# Side-chain changes in a minibinder against a Streptomyces DUF664 protein

The target is a DUF664 domain-containing protein from Streptomyces.

Target sequence: MLEAWLDFHRATLALKCSGLNDDQLRLAAASPSSMTLLGLVQHLTEVERNWFQRVFAGQDVPPVFGENNIDGYVLRPDRGLDEALAVWQAEVARGRELIADASLEYARHNGHADLIREQIDGVTGA

Starting binder sequence: MSPEERERRRRFKLSIAYDLIDLSKAFKALAEQIDDPEERRADLRLLDESIRALEEEVERIKRAS

Here is the predicted structure of the unmutated complex.
């Protein structure tokens, strides 16, 4: 359930940014804040880091865009959409890696018999 | 699973669900600025569905303790 809505929001943001020039991405369009589409990409990047690196993995990592930009809404003239998307996609990939690693550790500690069966089924199921 | 780990996983899921609700509200604020009324209404309808579904998930997670 949550994963599907997370993927929906990730895809929706990328789609909304598509085909817009730099000026359009920087337009403040929403109340109550000076929210912009480019700012939302940076904000979601920070939210992704918080979910997976801080809350899930317990890591003490700095904000992606600096200590004076904890929520990610402060824009830089020299950081456009391509860079913001690349950084965001890196955080998404890092989060997926952390989830995958934790699942393997859980299986190793709590499902030894299930792990042995998986090995056997993979060999015989060929 | 220890009670402490179960609660940690519960808090993690709630953190995601609450932040996705807030993100959906942010997308709604941007969608209100869309000039095309058909596109605006379609986007707002989808985002309202997102919020409703996520609020139901929050309640489901709270009851699962």
């Amino acid at each position: 359930m949550l994963e599907a809505w997370l993927d929906f929001h990730r895809a929706t943001l990328a789609l909304k940014c598509s085909g817009l020039n730099d000026d359009q991405l920087r337009l403040a369009a929403a109340s109550p804040s000076s929210m912009t589409l480019l700012g939302l990409v940076q904000h979601l990047t920070e939210v992704e880091r918080n979910w997976f690196q801080r809350v899930f993995a317990g890591q003490d990592v700095p904000p992606v865009f600096g200590e004076n930009n904890i929520d990610g809404y402060v824009l830089r003239p020299d950081r456009g959409l391509d860079e913001a998307l690349a950084v965001w996609q890196a955080e998404v990939a890092r989060g997926r890696e952390l989830i995958a690693d934790a699942s393997l550790e859980y299986a190793r500690h709590n499902g030894h018999a299930d792990l042995i069966r998986e090995q056997i089924d993979g060999v015989t199921g060929a | 699973m220890s009670p402490e780990e179960r609660e940690r996983r519960r808090r993690f899921k709630l953190s995601i669900a609450y932040d996705l609700i807030d993100l959906s509200k942010a997308f709604k604020a941007l969608a209100e600025q869309i000039d095309d009324p058909e596109e605006r209404r379609a986007d707002l309808r989808l985002l309202d569905e997102s919020i409703r579904a996520l609020e139901e998930e929050v309640e489901r997670i709270k009851r699962a303790s």

All structures and binding effects described here come from computation rather than measurement.

## Step 1: phenylalanine 12 to leucine, serine 24 to alanine

The Leu12/Ala24 pair is predicted to be affinity-reducing. In the starting binder, Phe12 lies against target Trp51, Phe52, Val55 and Phe56, while Ser24, also on helix 1, hydrogen-bonds to target His9. The variant cannot be placed reliably on the target. Leucine offers less surface and alanine lacks the hydroxyl, so either could be responsible. The starting design remains the incumbent.

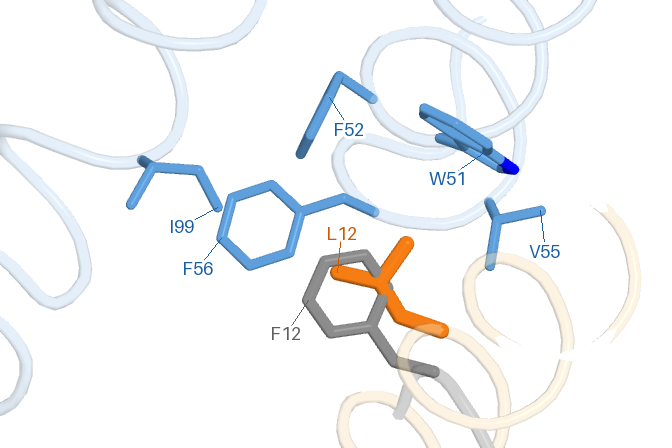
Binder phenylalanine 12 (gray) to leucine (orange), with target Trp51, Phe52, Val55 and Phe56 in blue. Dashes in these pictures mark polar contacts in a single prediction; the text follows the consensus of the predictions, so the two can differ.

## Step 2: phenylalanine 12 to leucine, glutamine 33 to glutamate

When Leu12 and Glu33 enter the binder, predicted affinity roughly holds. Leu12 keeps the aromatic neighbors but loses target Val55, and binder Arg8 gains contact with target Phe56. Glu33 gives up glutamine's faint contact with target Ala29. Leucine is tolerated here, which suggests that losing Ser24 was the problem in step 1. Neither change is kept.

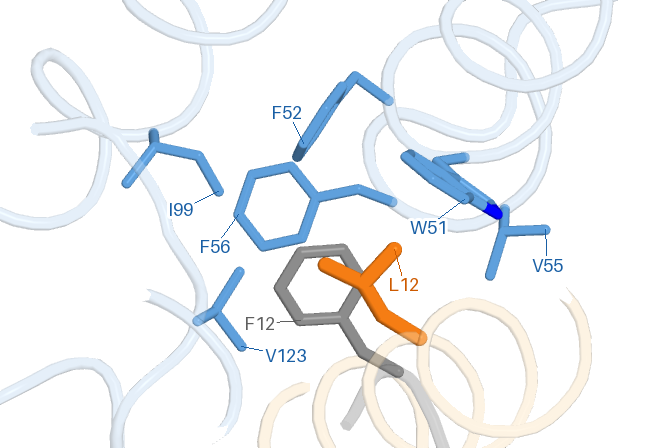
Phenylalanine 12 to leucine, with target Trp51, Phe52, Val55, Phe56 and Val123.

## Step 3: leucine 23 to isoleucine, leucine 30 to proline

Predicted binding with Ile23 and Pro30 is worse than that of the incumbent, which stays. Binder Leu23 rests on target His9, and Leu30 on target Ala29 and Leu37; the variant has no dependable binding geometry. Proline breaks helical hydrogen bonding and isoleucine favors helices less than leucine does, so helix 1 may be destabilized.

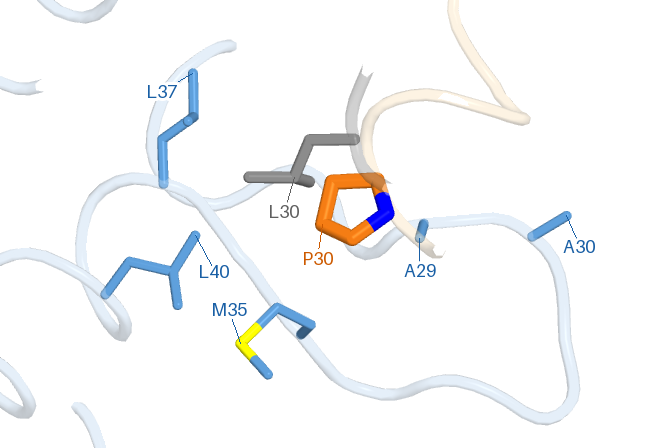
Leucine 30 to proline, near target Ala29, Met35 and Leu37.

## Step 4: isoleucine 16 to phenylalanine, serine 24 to phenylalanine

Phe16 and Phe24 appear to impair modelled binding severely and are dropped. Binder Ile16 fits against target Leu2 and Trp51, and Ser24 bonds to target His9. The variant's placement is uncertain. Either ring could crowd the interface, and phenylalanine cannot replace the serine hydrogen bond.

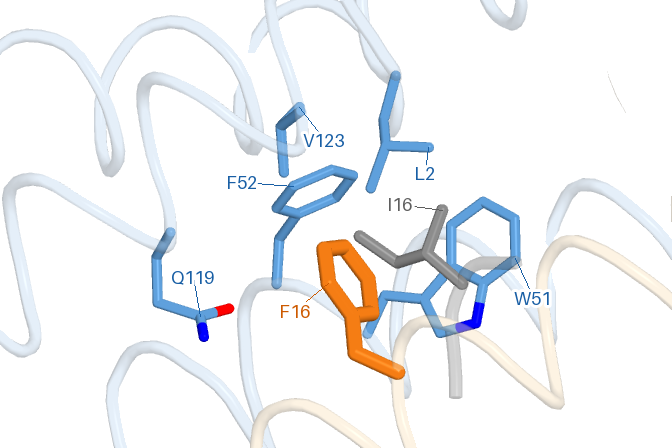
Isoleucine 16 to phenylalanine, near target Leu2, Trp51 and Phe52.

## Step 5: leucine 20 to phenylalanine, glutamate 57 to tryptophan

Consider Phe20 with Trp57, a pair that greatly worsens predicted binding. Binder Leu20 sits among target Trp5, Leu6 and His9, while Glu57 on helix 2 lies against target Met1 and Leu2. No trustworthy complex emerges, possibly because these already occupied sites lack room for larger side chains. The incumbent stands.

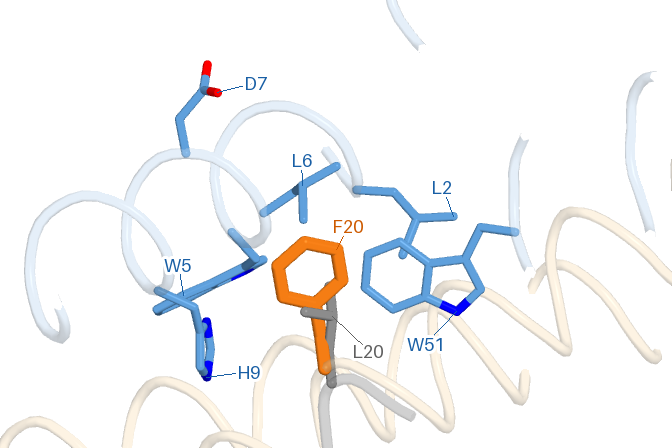
Leucine 20 to phenylalanine, overlaid on the earlier design's pose, with target Trp5, Leu6 and His9.

## Step 6: phenylalanine 27 to isoleucine, serine 50 to aspartate

Carrying Ile27 and Asp50, the binder is strongly impaired in predicted binding. Its Phe27 normally covers target His9, Thr12 and Leu13, and its Ser50 faces target Trp5. The new contacts cannot be assigned, but isoleucine may cover less of that patch, and a carboxylate would be costly to bury against tryptophan. Both changes are discarded.

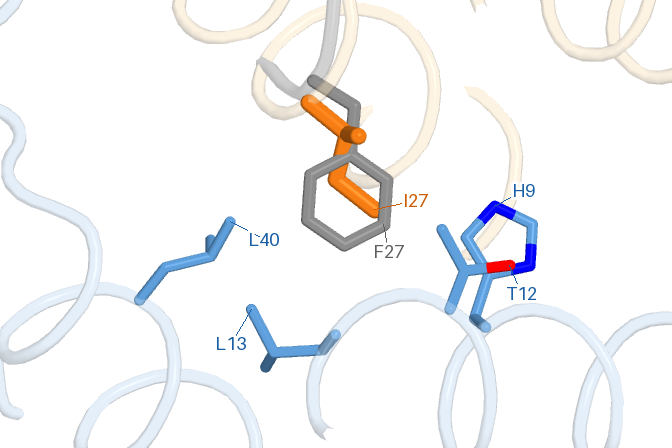
Phenylalanine 27 to isoleucine, with target His9, Thr12 and Leu13.

## Step 7: leucine 46 to tyrosine, alanine 53 to tyrosine

The Tyr46/Tyr53 pair is computed to be affinity-reducing and is not kept. On binder helix 2, Leu46 meets target Phe8 and Ala53 meets target Trp5. The variant finds no convincing position. Tyrosine's bulk, especially in place of a methyl group, may hold the helix away from these rings.

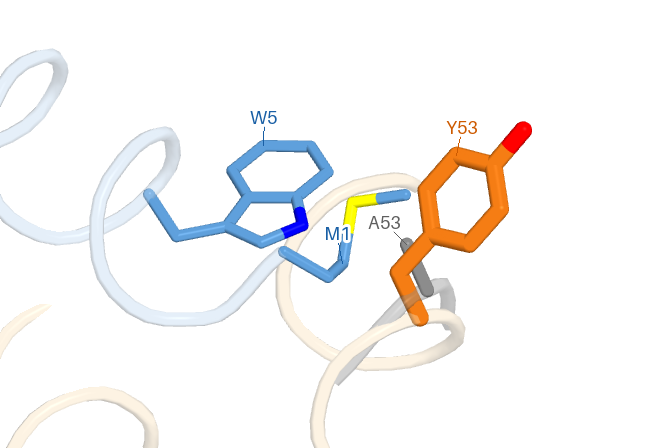
Alanine 53 to tyrosine, beside target Met1 and Trp5.

## Step 8: aspartate 43 to glutamate

When Glu43 goes into helix 2, predicted affinity rises sharply. Binder Asp43 forms a salt bridge with target Lys16, whereas Glu43 makes no persistent target contact in this model. Glutamate keeps the charge, reaches farther and suits a helix better, which may help, but the contacts do not explain the gain. This variant becomes the incumbent.

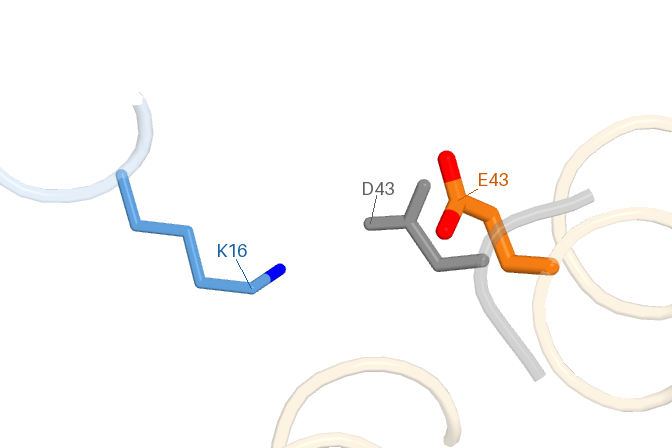
Aspartate 43 to glutamate, with target Lys16.

## Step 9: arginine 9 to leucine, lysine 13 to arginine

Predicted binding with Leu9 and Arg13 is better than that of the incumbent. Binder Arg9 has no regular partner, but Leu9 meets target Phe56; Arg13 retains lysine's contact with target Leu2. Binder Phe12 and Ile16 gain target Ile99 and Val123, respectively, while Leu30 loses target Ala29. A longer hydrophobic face plausibly explains the gain, though neither change is tested alone. Both are carried forward.

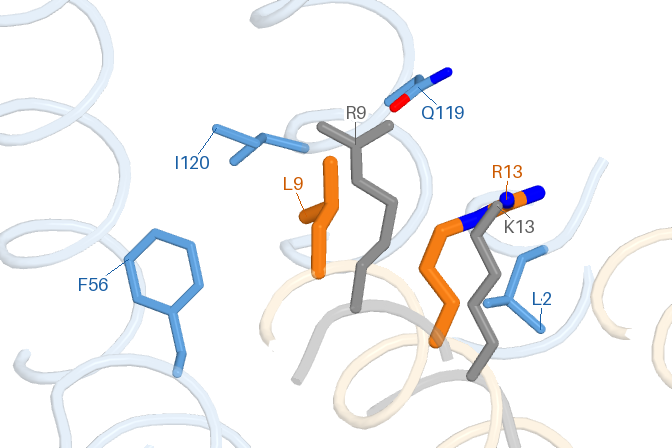
Arginine 9 to leucine and lysine 13 to arginine, with target Leu2 and Phe56.

## Step 10: alanine 17 to lysine, alanine 26 to phenylalanine

Lys17 and Phe26 appear to weaken computed binding greatly. Lys17 grazes target Leu2, as alanine does, and also Trp5. Phe26 adds target Leu40 to the existing Met35 contact. However, the binder shifts: its Phe12 and Ile16 leave target Val123, and its Arg13 leaves target Leu2. Added bulk may lever helix 1 out of place. The incumbent stays.

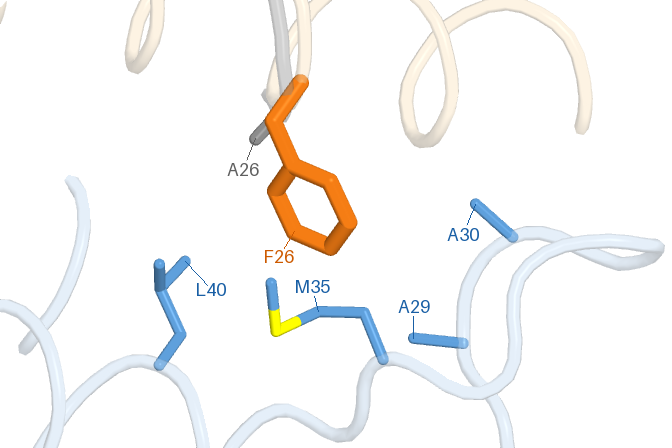
Alanine 26 to phenylalanine, near target Met35 and Leu40.

## Step 11: phenylalanine 12 to tyrosine, isoleucine 16 to serine

Consider Tyr12 with Ser16, which together make predicted binding far worse. Binder Phe12 and Ile16 share target Trp51 and Val123, and Phe12 also engages target Phe52, Val55, Phe56 and Ile99. The variant's orientation is unresolved. Both changes bring hydroxyls to a hydrophobic patch, and serine probably leaves a cavity. Neither is retained.

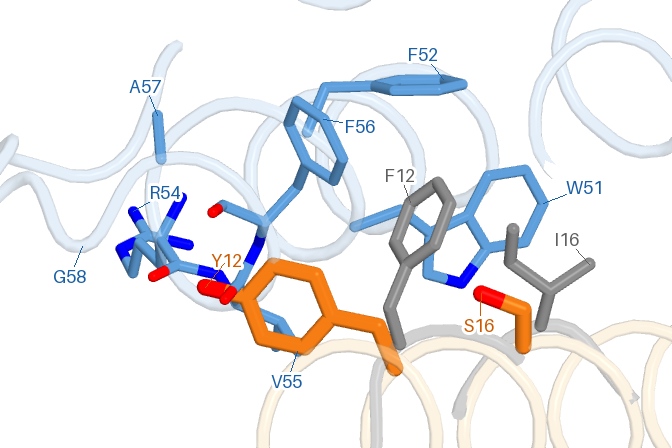
Phenylalanine 12 to tyrosine and isoleucine 16 to serine, overlaid on the earlier design's pose, with target Trp51, Phe52 and Phe56.

## Step 12: arginine 8 to aspartate, alanine 26 to isoleucine

Carrying Asp8 and Ile26, the binder is predicted to bind less well than the incumbent. Asp8 loses arginine's contact with target Phe56, while Ile26 reaches target Leu40 as well as Met35. Binder Ser24 gains a backbone hydrogen bond with target His9, and binder Phe27 and Leu30 gain target Leu40 and Ala29, respectively. Losing arginine or crowding position 26 may outweigh these additions. The pair is dropped.

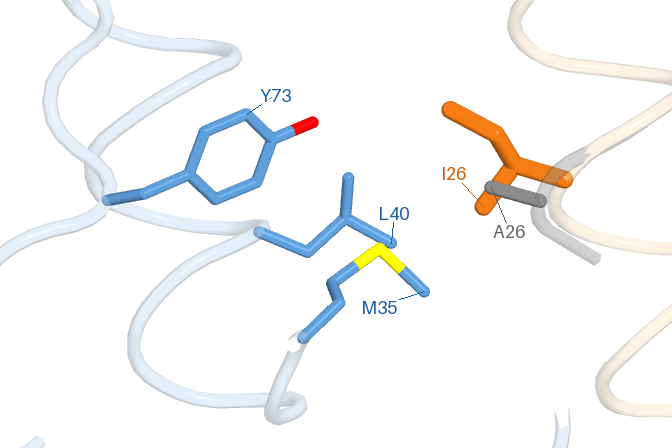
Alanine 26 to isoleucine, with target Met35, Leu40 and Tyr73.

## Step 13: aspartate 19 to glutamate

Glu19 is predicted to be a strongly affinity-reducing change. Binder Asp19 lies against target Val47 and Trp51 and hydrogen-bonds to the latter. Glu19 keeps both neighbors but bonds to target His43 instead, and binder Phe12 loses target Ile99. The charge is unchanged, so length seems decisive: the extra methylene may carry the carboxylate past the indole NH. Asp19 stays.

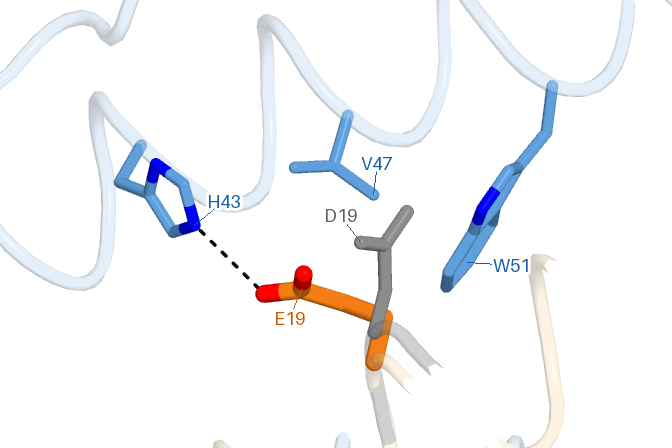
Aspartate 19 to glutamate, with target His43, Val47 and Trp51.

## Step 14: leucine 47 to histidine, serine 50 to alanine

When His47 and Ala50 enter helix 2, predicted affinity rises. Binder position 47 trades a marginal contact with target Phe8 for equally light ones with Thr12 and Lys16. Ala50, like serine, rests on target Trp5, and binder Leu20 gains target Trp51. Nonpolar, helix-favoring alanine may suit the Trp5 ring better, although His47 could also contribute. The variant becomes the incumbent.

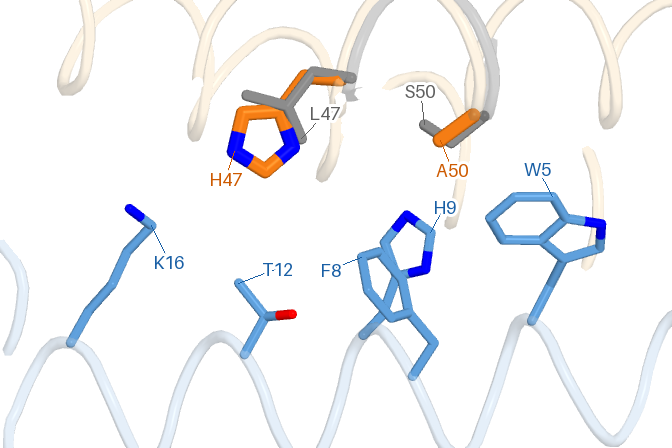
Leucine 47 to histidine and serine 50 to alanine, with target Trp5, Phe8, Thr12 and Lys16.

## Step 15: arginine 8 to methionine, alanine 29 to lysine

Modelled binding with Met8 and Lys29 is far worse than that of the incumbent. There, binder Arg8 hydrogen-bonds to the backbone of target Val55 and Phe56; Met8 merely leans on Phe56. Binder Ala29 skims target Ala30, whereas Lys29 meets target Met35. Binder Met1 and Leu30 gain target Ile116 and Leu40, respectively. Lost hydrogen bonds or bulk at position 29 could explain the decline. Neither change is kept.

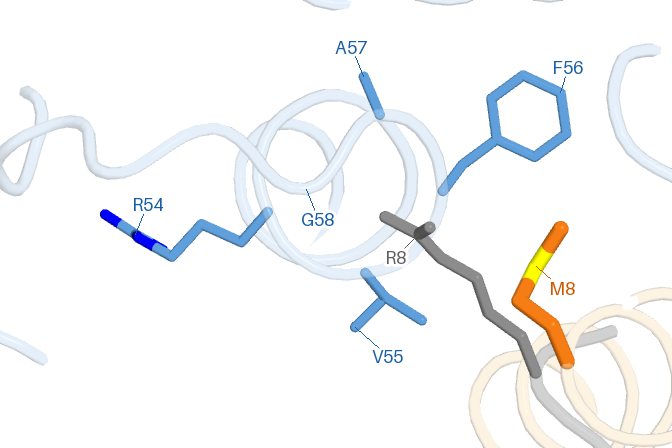
Arginine 8 to methionine, near target Arg54, Val55 and Phe56.

## Step 16: alanine 29 to leucine, leucine 54 to arginine

Leu29 and Arg54 appear to impair predicted binding severely. Leu29 reaches target Met35, and Arg54 keeps leucine's contact with target Trp5 while bonding to His9. Meanwhile, binder Leu20 loses its backbone hydrogen bond with that histidine, and binder Arg13 and Ala50 part from target Leu2 and Trp5, respectively. The larger side chains may disturb the surrounding fit. The incumbent stands.

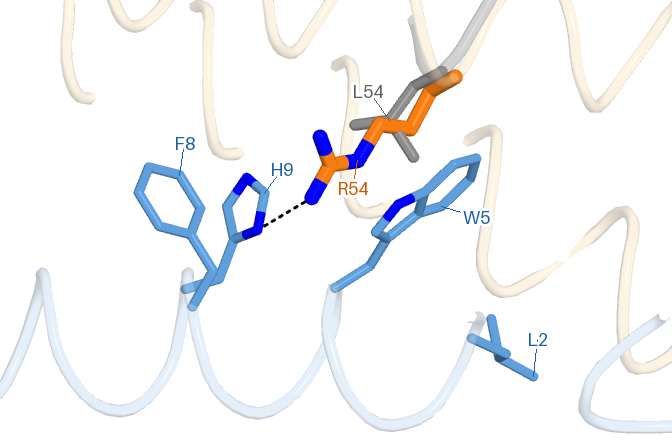
Leucine 54 to arginine, with target Trp5, Phe8 and His9.

## Step 17: leucine 9 to tyrosine, leucine 20 to tyrosine

Consider Tyr9 with Tyr20, a combination that sharply worsens computed binding. Tyr9 loses target Phe56, and Tyr20 loses target Trp5 while keeping Leu6, His9 and Trp51. Binder Phe12, Leu23 and Leu30 also separate from target Ile99, Leu44 and Met35, respectively. Losses along so much of helix 1 suggest that it seats poorly with the rings. Both leucines stay.

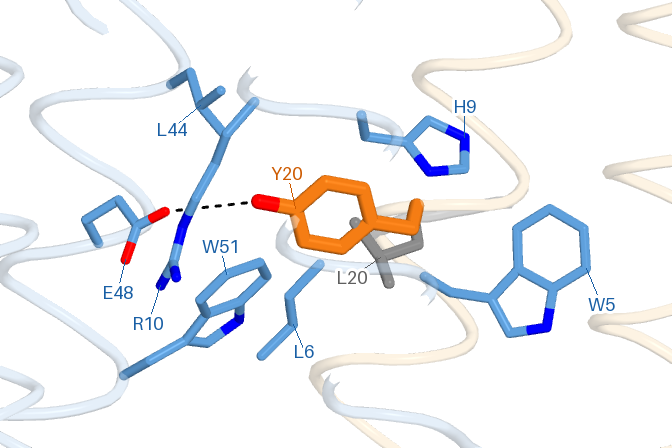
Leucine 20 to tyrosine, among target Trp5, Leu6, His9 and Trp51.

## Step 18: leucine 23 to proline, leucine 30 to phenylalanine

Carrying Pro23 and Phe30, the binder is greatly impaired in predicted binding. Pro23 keeps target Leu44 but exchanges His9 for Leu40; Phe30 moves from target Met35 to Ala29, Thr36 and Leu37. Binder Ser15 gains a backbone hydrogen bond with target Trp51, and binder His47 meets target Phe8. However, binder Leu20 loses target Trp5 and its bond to His9, and binder Ala26 loses target Leu40. Proline may distort the helix, though its effect is not isolated. The pair is discarded.

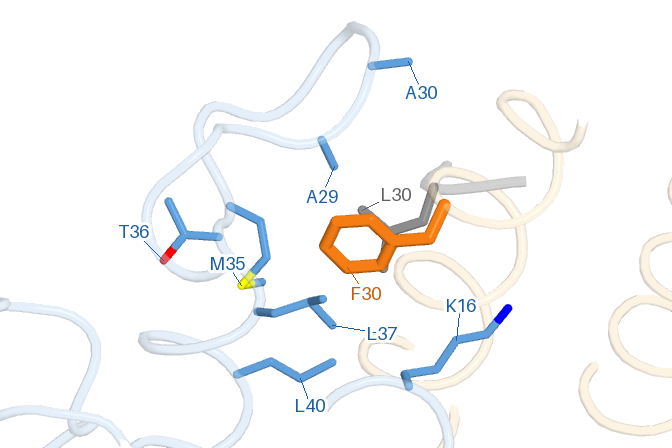
Leucine 30 to phenylalanine, with target Ala29, Met35, Thr36 and Leu37.

## Step 19: glutamine 33 to glycine, leucine 46 to isoleucine

The Gly33/Ile46 pair is predicted to be roughly affinity-neutral. Binder Gln33 only brushes target Ala29 and Ala30, so glycine probably forfeits little by losing them. Ile46 preserves leucine's hydrophobic contact with target Phe8. The incumbent is retained.

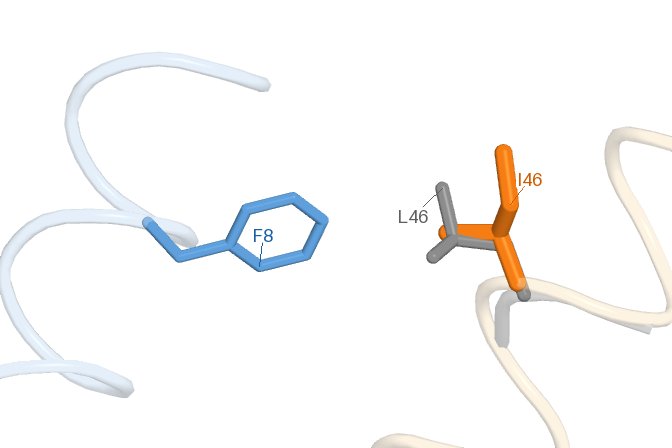
Leucine 46 to isoleucine, beside target Phe8.

## The final design

The best design comes from step 14 and is predicted to bind far better than the start, with a confidently modelled interface. It combines arginine 9 to leucine, lysine 13 to arginine, aspartate 43 to glutamate, leucine 47 to histidine and serine 50 to alanine. In this complex, binder Glu43 does form a salt bridge with target Lys16.

Final binder sequence: MSPEERERLRRFRLSIAYDLIDLSKAFKALAEQIDDPEERRAELRLHDEAIRALEEEVERIKRAS

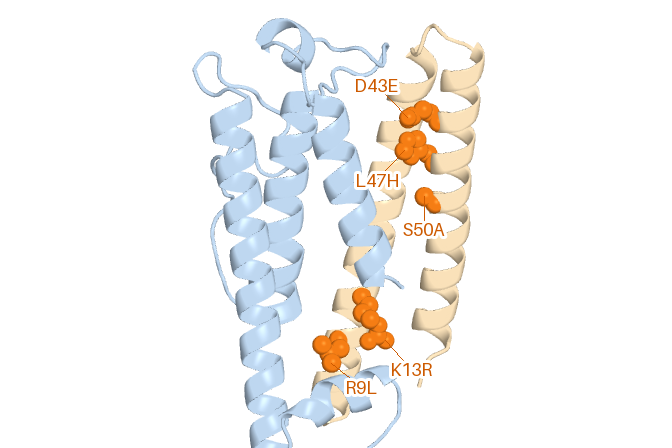
The final complex, with the target pale blue, the binder pale orange and side chains that differ from the start as orange spheres.

## What the target wants from a binder

The predictions favor a long hydrophobic face on helix 1. Binder Leu9, Phe12 and Ile16 cover the region around target Trp51 and Phe56, with leucine apparently tolerable at position 12. Binder Leu20, Leu23 and Phe27 surround target His9, and binder Ala26 and Leu30 meet target Met35. Polar groups seem to need the proper reach: Arg8 to the target backbone at Val55 and Phe56, Ser24 to target His9, and aspartate rather than glutamate at position 19 to target Trp51.

On helix 2, they favor glutamate at position 43 near target Lys16, an aliphatic residue at 46 against target Phe8, and small Ala50 and Ala53 with Leu54 over target Trp5. Peripheral binder position 33 appears permissive.

The features to avoid are inferred mostly from paired changes: proline within helix 1, new aromatic rings at snug sites, larger residues at 26 or 29, and added polarity at 12, 16 or 50. The predictions favor preserving the fit of both helices over adding contacts that disturb it.